Designing a nanobody against a BFN domain-containing protein

The target is a BFN domain-containing protein from Coriobacteriia: MSLKRMDIQTVVVGGGPISSVIVLRLHDPRGVSSLSLPIKIGTIEASAISLGIDQESTERPLTHDLLRSVLDSLDADIKSVRIVGVRGTTFFSQIELISKEGEHIYVDARPSDAIALAVRTNAPIFADESVLEIAAAPDFTDVEKDVHAQEFEEFRQFIEGVSPEDFS

The starting nanobody, numbered sequentially along its chain: QVQLVESGGGLVQPRGSLRLSCAASGFTFDIFYMSWYRQAPGKEREMVSTIWIEVGLTNYSDSVKGRFTISRDNAKNTVYLHMNSLKPEDTAVYYCNAKAGLLSPWGQGTQVTVSS

Structure prediction before any mutation:
Amino acid sequence: MSLKRMDIQTVVVGGGPISSVIVLRLHDPRGVSSLSLPIKIGTIEASAISLGIDQESTERPLTHDLLRSVLDSLDADIKSVRIVGVRGTTFFSQIELISKEGEHIYVDARPSDAIALAVRTNAPIFADESVLEIAAAPDFTDVEKDVHAQEFEEFRQFIEGVSPEDFS
Amino acid sequence: QVQLVESGGGLVQPRGSLRLSCAASGFTFDIFYMSWYRQAPGKEREMVSTIWIEVGLTNYSDSVKGRFTISRDNAKNTVYLHMNSLKPEDTAVYYCNAKAGLLSPWGQGTQVTVSS
């Protein structure tokens, strides 16, 4: 297993026909950043990840904050989150814990939950090289621009399709 | 045996429009993304546009952004490249590519020629 450090490139919180997705990007502070790994996730979980990044806690999913509190209460630390496999389009991840006795414990988790916890604890995110080989795509540096431009254009077309008479 | 068959190429005048199609068949495994690439004579193959099949994200090279649109019709297992405002520098063989598990199959290509 060869783990590669990943950064969160973007979280797209979907609505209607647009799926929610988290886009991870291969960490490369010096090189041509080249590999992105988009993982389809649930909309609630996408919101939980987005809120964890922004450090906002009002009316947010309480589950991941509770999970962090439970781990804190047991004096367990999160050492890392790892995307360790893919089967079909389903990704598998592990949360690596260090118990208060110093034992390394690996807990299977959905990537969305593992990442939601990672952003709340500043734990590093890794992906196995075999996962990147199967599912990562090059040239995702412009995804945020294209997604924002597409969302803005769809919104603009919606507004243009709604007559002023519709607002009475 | 995944097969990708491109169609829709041809000769078109500058500022014209063309729609390329890539029909995918033999789906025995999930496709993560499909891309259009192009290769002009004497140049390296370059990415034009990509669509992530399940999530619907898209991206474009700077040279085509605003003029080309990639889309998908799941009912027909087909990906399209809508090309508008065509320029002579868009002349190339256009290839469809898919990433499906460990396989990255290519289509045979379709010629697009923009005359002056």
């Amino acid at each position: 297993m060869s783990l590669k450090r990943m950064d969160i490139q973007t979280v797209v919180v979907g609505g209607g026909p647009i799926s929610s997705v988290i886009v991870l990007r291969l960490h490369d502070p010096r090189g041509v950043s080249s590999l992105s790994l988009p993982i389809k996730i649930g909309t609630i979980e996408a919101s939980a990840i987005s809120l964890g990044i922004d450090q906002e806690s009002t009316e947010r999913p309480l589950t991941h904050d509770l999970l962090r509190s439970v781990l804190d209460s047991l004096d367990a630390d999160i050492k890392s989150v790892r995307i360790v496999g893919v089967r079909g389009t389903t990704f598998f991840s592990q949360i690596e814990l260090i118990s208060k006795e110093g034992e390394h414990i690996y807990v299977d988790a959905r990537p969305s939950d593992a990442i939601a916890l990672a952003v709340r604890t500043n734990a590093p995110i890794f992906a196995d090289e075999s996962v990147l080989e199967i599912a990562a795509a090059p040239d995702f540096t412009d995804v945020e621009k294209d997604v924002h431009a597409q969302e803005f254009e769809e919104f603009r077309q919606f507004i243009e399709g709604v007559s002023p008479e519709d607002f009475s | 045996q995944v097969q990708l068959v491109e169609s829709g190429g041809g000769l078109v005048q500058p500022r014209g429009s063309l729609r390329l199609s890539c029909a995918a068949s033999g789906f025995t495994f999930d496709i993560f993304y499909m891309s259009w690439y192009r290769q002009a004579p004497g140049k390296e193959r370059e990415m034009v546009s990509t669509i992530w099949i399940e999530v619907g994200l898209t991206n474009y090279s700077d040279s085509v952004k605003g003029r080309f649109t990639i889309s998908r019709d799941n009912a027909k297992n087909t990906v399209y490249l809508h090309m508008n405002s065509l320029k002579p520098e868009d002349t190339a063989v256009y290839y469809c590519n898919a990433k499906a598990g460990l396989l990255s199959p290519w289509g045979q290509g379709t010629q697009v020629t923009v005359s002056s």

All structures and outcomes here are computed predictions, plausible but unverified by measurement.

The first candidate makes two replacements in the binder's CDR2, Glu54Leu and Val55His. Glu54 forms a salt bridge with the target's Lys40, and Val55 lies against Lys40 and Val21. The predicted result is impaired binding, so the starting design remains the incumbent, the best so far. No reliable bound arrangement emerges. Losing the charge pair or putting a larger, polar ring beside Val21 could each be responsible.

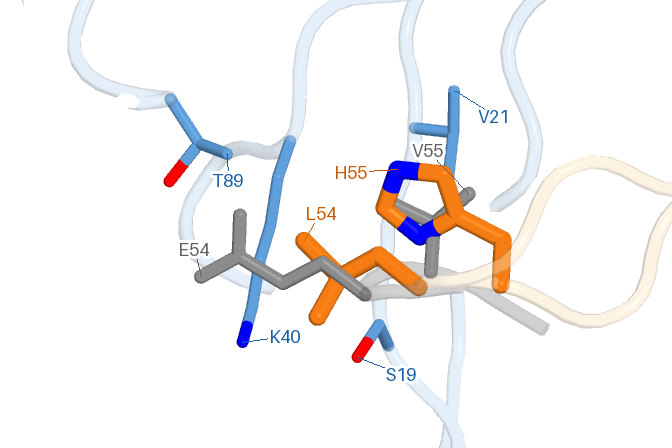
Glu54Leu and Val55His near the target's Ser19, Val21, Lys40 and Thr89, with old side chains in gray, new ones in orange and target residues in blue. Dashes in these pictures mark polar contacts in a single prediction; the text follows the consensus of the predictions, so the two can differ.

Next comes Phe32Asn in CDR1, where the ring rests on a largely hydrophobic patch formed by the target's Thr89, Phe91, Ile134 and Ala135. With asparagine in place, predicted binding is about the same as for the incumbent, which stays. The binder shifts, and Asn32 hydrogen-bonds to the backbone of the target's Gly88. That bond may offset the lost packing.

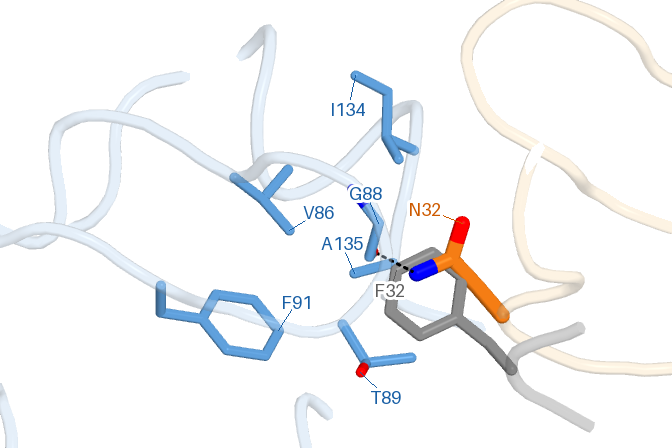
Phe32Asn with the target's Gly88, Thr89, Phe91, Ile134 and Ala135.

The third candidate combines Asp30Asn and Tyr33Arg in CDR1 with Lys99Ala in CDR3. On the target, Asp30 touches Thr89, Tyr33 covers Ala137, and Lys99 lies along Ile134 while hydrogen-bonding to the backbone of Glu133. In sum, this is a predicted setback, and it is dropped. The binder finds no dependable placement. Arginine's charge seems a poor match for nonpolar Ala137, though any of the three changes could contribute.

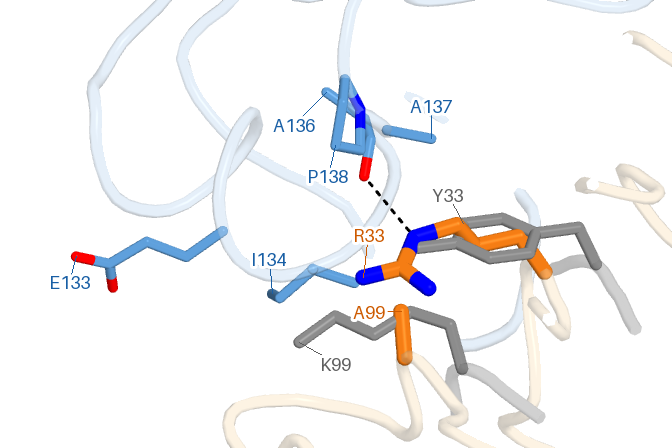
Tyr33Arg and Lys99Ala with the target's Glu133, Ile134, Ala137 and Pro138.

Another candidate carries Tyr33Phe, Gly56Leu in CDR2 and Leu102Trp in CDR3. Tyr33 meets the target's Ala137, Gly56 only grazes its Gln150, and Leu102 leans on its Ile134. Predicted affinity stands level with the incumbent's, and none of the three is kept. Phe33 spans the target's Ala136 and Ala137, Leu56 brushes Val147, and Trp102 still meets Ile134. Positions 33 and 102 keep their hydrophobic contacts, which suggests that the tyrosine hydroxyl is dispensable and the extra bulk adds little.

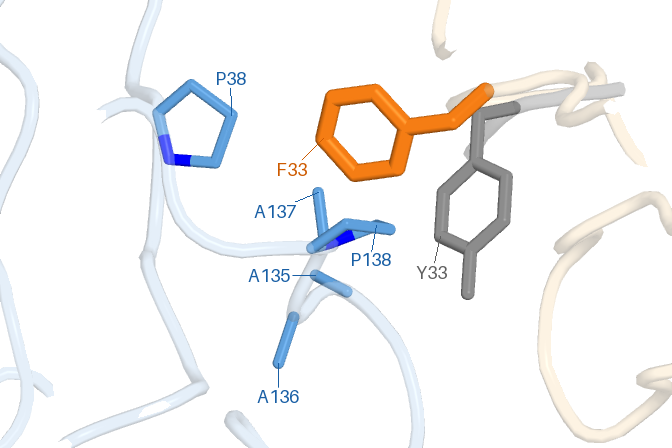
Tyr33Phe beside the target's Ala136, Ala137 and Pro138.

Trp52Ser in CDR2 now arrives with Val55Arg and Leu102Arg. Trp52 sits against the target's Pro38, Ala137 and Phe140, Val55 against Val21 and Lys40, and Leu102 against Ile134. Carrying these replacements, the binder is predicted to interact more weakly than the incumbent, which stays. No convincing complex is modelled. Serine probably leaves a nonpolar surface uncovered, and Arg55 would bring positive charge near the target's Lys40, but the blame cannot be divided.

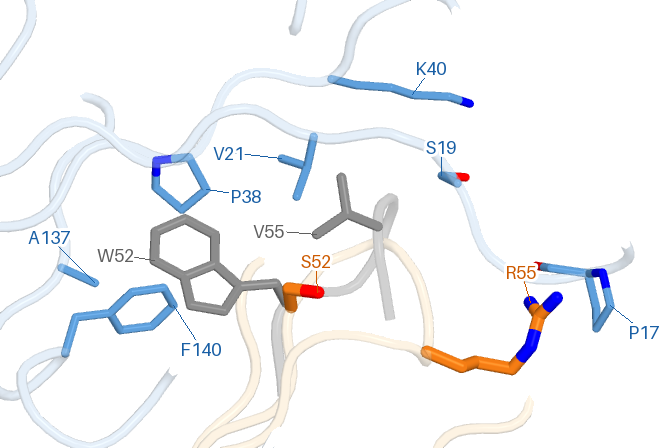
Trp52Ser and Val55Arg, laid onto the incumbent's pose, with the target's Val21, Pro38, Lys40, Ala137 and Phe140.

Lys99Ala is then tried alone, removing the side chain that reaches the target's Glu133 backbone and Ile134. No net effect on binding is predicted, and the lysine is retained. The binder repositions, with Ala99 scarcely reaching Ile134. The lysine's contacts therefore look replaceable, which points to Asp30Asn, Tyr33Arg or the combination as the third candidate's problem.

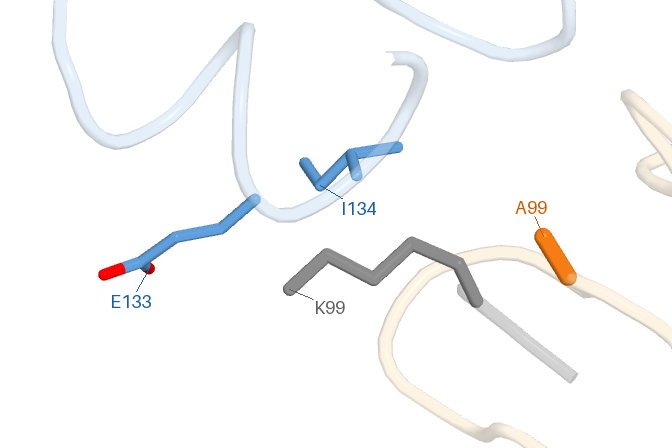
Lys99Ala beside the target's Glu133 and Ile134.

Gly101Phe changes a CDR3 residue that only skims the target's Ile134. With phenylalanine in place, predicted binding is weaker than for the incumbent, and the candidate is set aside. The model cannot place the binder with any certainty. A ring beside isoleucine sounds chemically attractive, but there may be too little room for one, or it may disturb the loop.

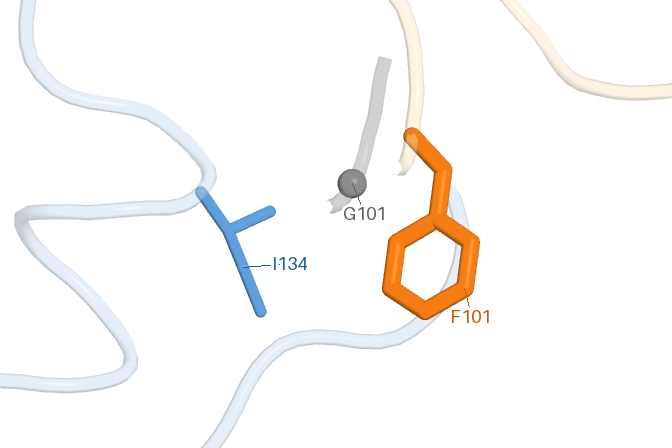
Gly101Phe next to the target's Ile134.

Further along CDR3, Leu103Lys replaces a residue with no consistent target contact. The predicted verdict is a neutral change, so the incumbent stands. Lys103 also makes no lasting contact, although the binder moves and its Phe32 loses touch with the target's Phe91. A side chain away from the interface probably has little to contribute.

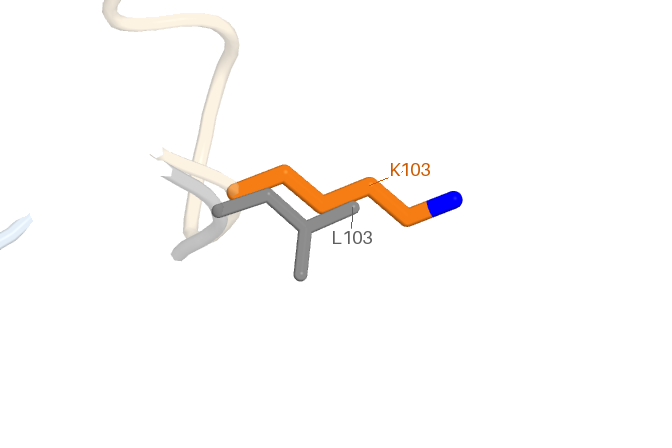
Leu103Lys, with the old binder laid onto the new pose and no target residue near enough to draw.

Thr50Met, at the start of CDR2, likewise replaces a residue with no consistent target contact. Predicted affinity stands above the incumbent's, and this candidate takes over. Met50 reaches the target's Ala137 and Phe140. Its long, flexible, nonpolar side chain apparently fills space that threonine is too short to reach. Because the replacement comes alone, the credit is its own.

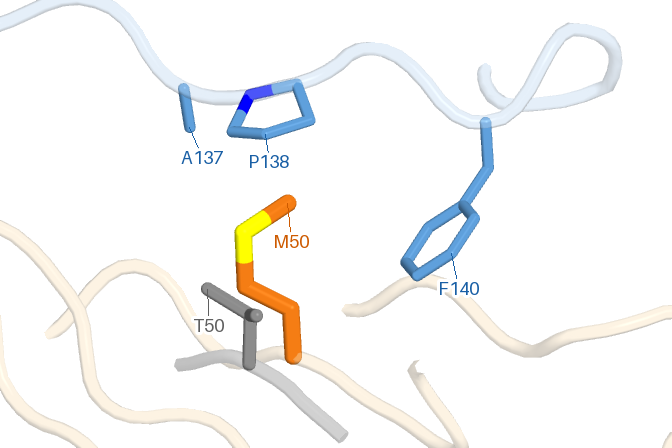
Thr50Met with the target's Ala137, Pro138 and Phe140.

On this new background comes Asn59Ala, at the end of CDR2. Asn59 hydrogen-bonds to the backbone of the target's Phe140 and contacts Phe140 and Val143. Carrying alanine, the binder forms a predicted interaction that matches the incumbent's, and asparagine stays. Ala59 still touches Phe140, and the binder's Met50 gains the target's Pro138. Meanwhile Glu54 loses a hydrogen bond to the target's Thr89, and Thr58 stops pressing on its Gln150. The contacts alone do not explain why these losses cost so little.

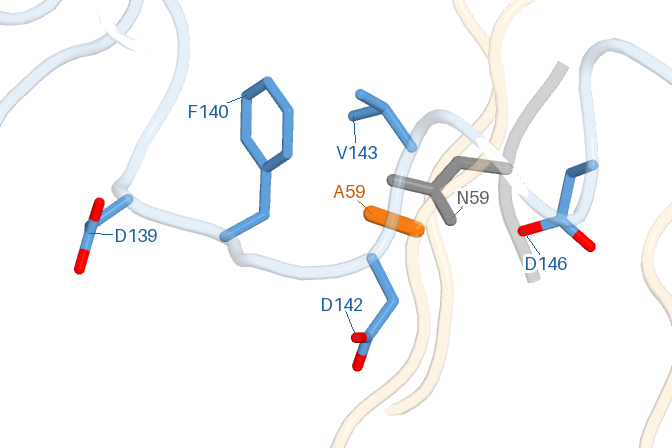
Asn59Ala with the target's Asp139, Phe140 and Val143.

Gly101Asp revisits the glycine, which now lightly brushes the target's Glu133 and Ile134. The binder is predicted to gain or lose nothing overall, so the incumbent is unchanged. Asp101 makes the same marginal contacts. Since aspartate is tolerated, phenylalanine's trouble more likely comes from its bulk than from a strict need for glycine.

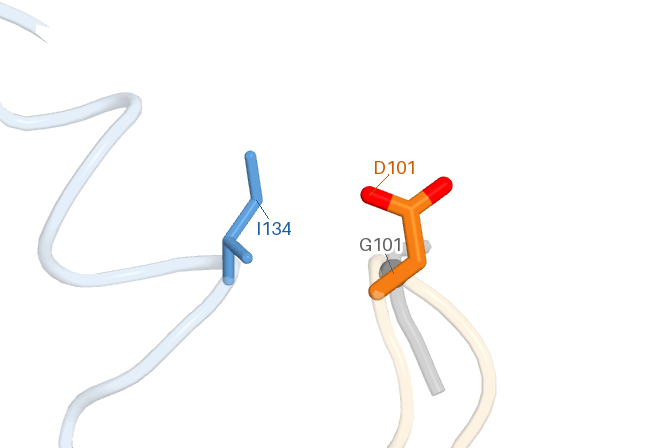
Gly101Asp next to the target's Ile134.

The next candidate pairs Phe32Tyr with Tyr33Lys. In the incumbent, Phe32 nestles among the target's Val86, Thr89, Ile134 and Ala135, while Tyr33 covers Ala137. With both in place, predicted binding is far weaker, and the pair is discarded. No trustworthy bound structure results. The added hydroxyl may crowd the patch around position 32, and lysine, like arginine earlier, puts a charge against Ala137. Neither effect is isolated.

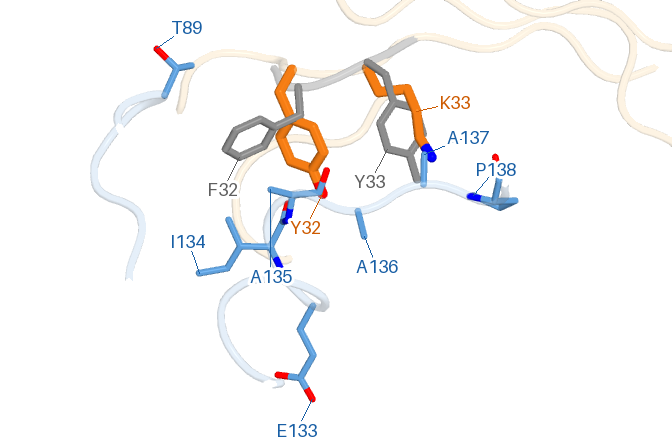
Phe32Tyr and Tyr33Lys, laid onto the incumbent's pose, with the target's Thr89, Ile134, Ala135 and Ala137.

Asp30Glu, Trp52Leu and Thr58Gly come together. Asp30 touches the target's Thr89, Trp52 lies on Pro38 and Ala137, and Thr58, in CDR2, both contacts and hydrogen-bonds to Gln150. In sum, this is a predicted improvement, and all three pass into the new incumbent. Glu30 hydrogen-bonds to the side chain and backbone of Thr89, Leu52 meets Pro38 and Phe140, and Gly58 only skirts the target.

Nearby, the binder's Tyr33 gains the target's Pro138, and Val55 settles against Ser19 with a hydrogen bond between their backbones, while Leu57 leaves Val21. Glutamate's longer reach may help, as may a slimmer CDR2 that stays hydrophobic at position 52, but no single replacement can claim the gain.

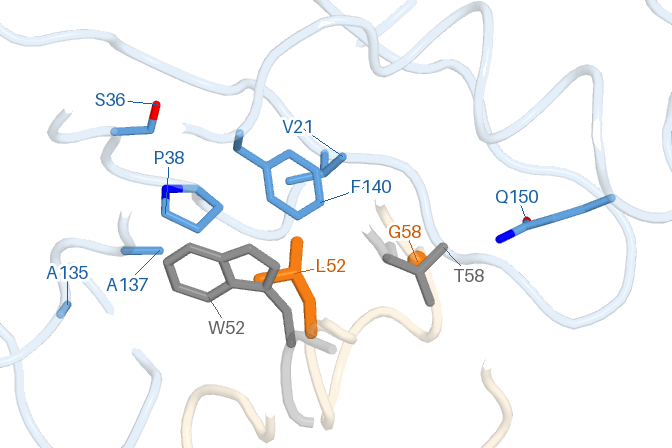
Trp52Leu and Thr58Gly with the target's Pro38, Ala137, Phe140 and Gln150.

Phe32Arg is then combined with Leu52Thr. Phe32 contacts the target's Val86, Thr89, Phe91, Ile134 and Ala135, and Leu52 bridges its Pro38 and Phe140. Predicted affinity stands far below the incumbent's, and both replacements are dropped. In a shifted complex, Arg32 hydrogen-bonds to the Gly88 backbone and keeps Ile134 and Ala135, but gives up the rest of the patch. Thr52 loses Pro38, and the binder's Glu54 trades its hydrogen bond to Thr89 for simple contact. Since asparagine is tolerated at 32 in the starting design, the likelier causes are arginine's size and charge, the reduced nonpolar cover at 52, or both.

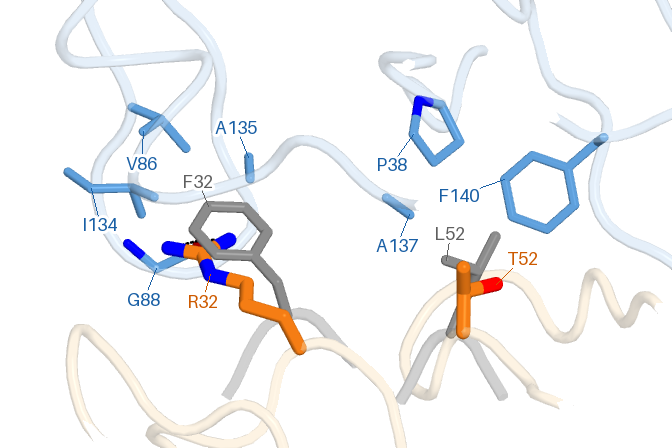
Phe32Arg and Leu52Thr with the target's Pro38, Val86, Gly88, Ile134 and Phe140.

Phe29Asp in CDR1 comes with Glu54Gln. Phe29 has no regular target contact, while Glu54 forms a salt bridge with the target's Lys40 and a hydrogen bond with its Thr89. Carrying both, the binder is predicted to interact more strongly, and it becomes the incumbent. Asp29 just grazes Thr89, Gln54 rests against it, and the binder's framework residue Arg72 gains a hydrogen bond to the backbone of the target's Pro17. The salt bridge thus seems dispensable here. A subtle reseating may help, but the contacts do not clearly explain the gain or assign it to either replacement.

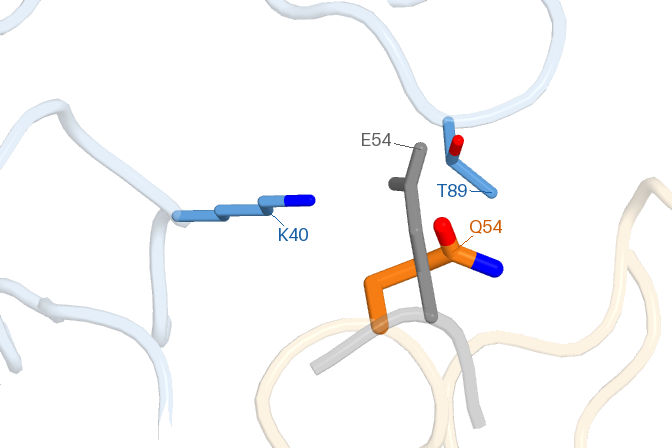
Glu54Gln with the target's Lys40 and Thr89.

This is the best design overall, carrying Phe29Asp, Asp30Glu, Thr50Met, Trp52Leu, Glu54Gln and Thr58Gly. It is predicted to bind far better than the start, although its modelled interface is only moderately certain.

Its sequence is: QVQLVESGGGLVQPRGSLRLSCAASGFTDEIFYMSWYRQAPGKEREMVSMILIQVGLGNYSDSVKGRFTISRDNAKNTVYLHMNSLKPEDTAVYYCNAKAGLLSPWGQGTQVTVSS

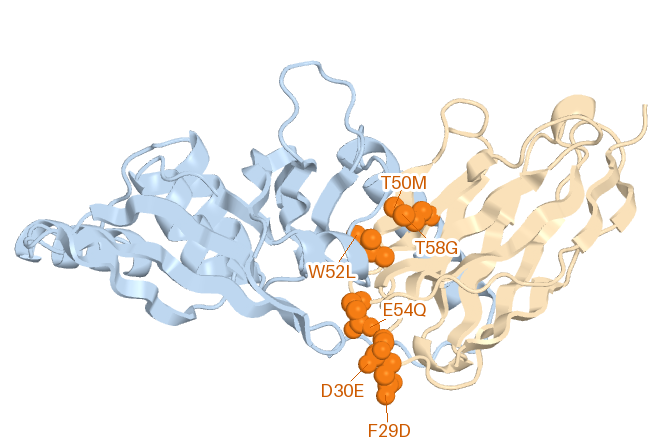
The whole final complex, with the target in pale blue, the binder in pale orange and side chains that differ from the start as orange spheres.

The predictions favor a binder that covers the target's Pro38, Ala137, Pro138 and Phe140 with nonpolar side chains: methionine at 50, the best-isolated gain, leucine at 52 and an aromatic ring at 33. Phenylalanine at 32 suits the patch from Val86, Phe91 and Ile134, though asparagine is tolerated. Valine at 55 fits against the target's Ser19, Val21 and Lys40, and a hydrophobic residue at 102 covers Ile134. Around this core, the favored design has glutamine at 54 against Thr89, the backbones of Gly56 and Gly58 bonding to the target's Gln150, and Asn59, Arg72 and Lys99 bonding to its main chain, although 59 and 99 each tolerate alanine.

The predictions disfavor a bulky ring at 101. They also argue against positive charge at 32, 33, 55 or 102, tyrosine at 32, histidine at 55 and small polar residues at 52, with the caution that each of these appears only alongside other replacements.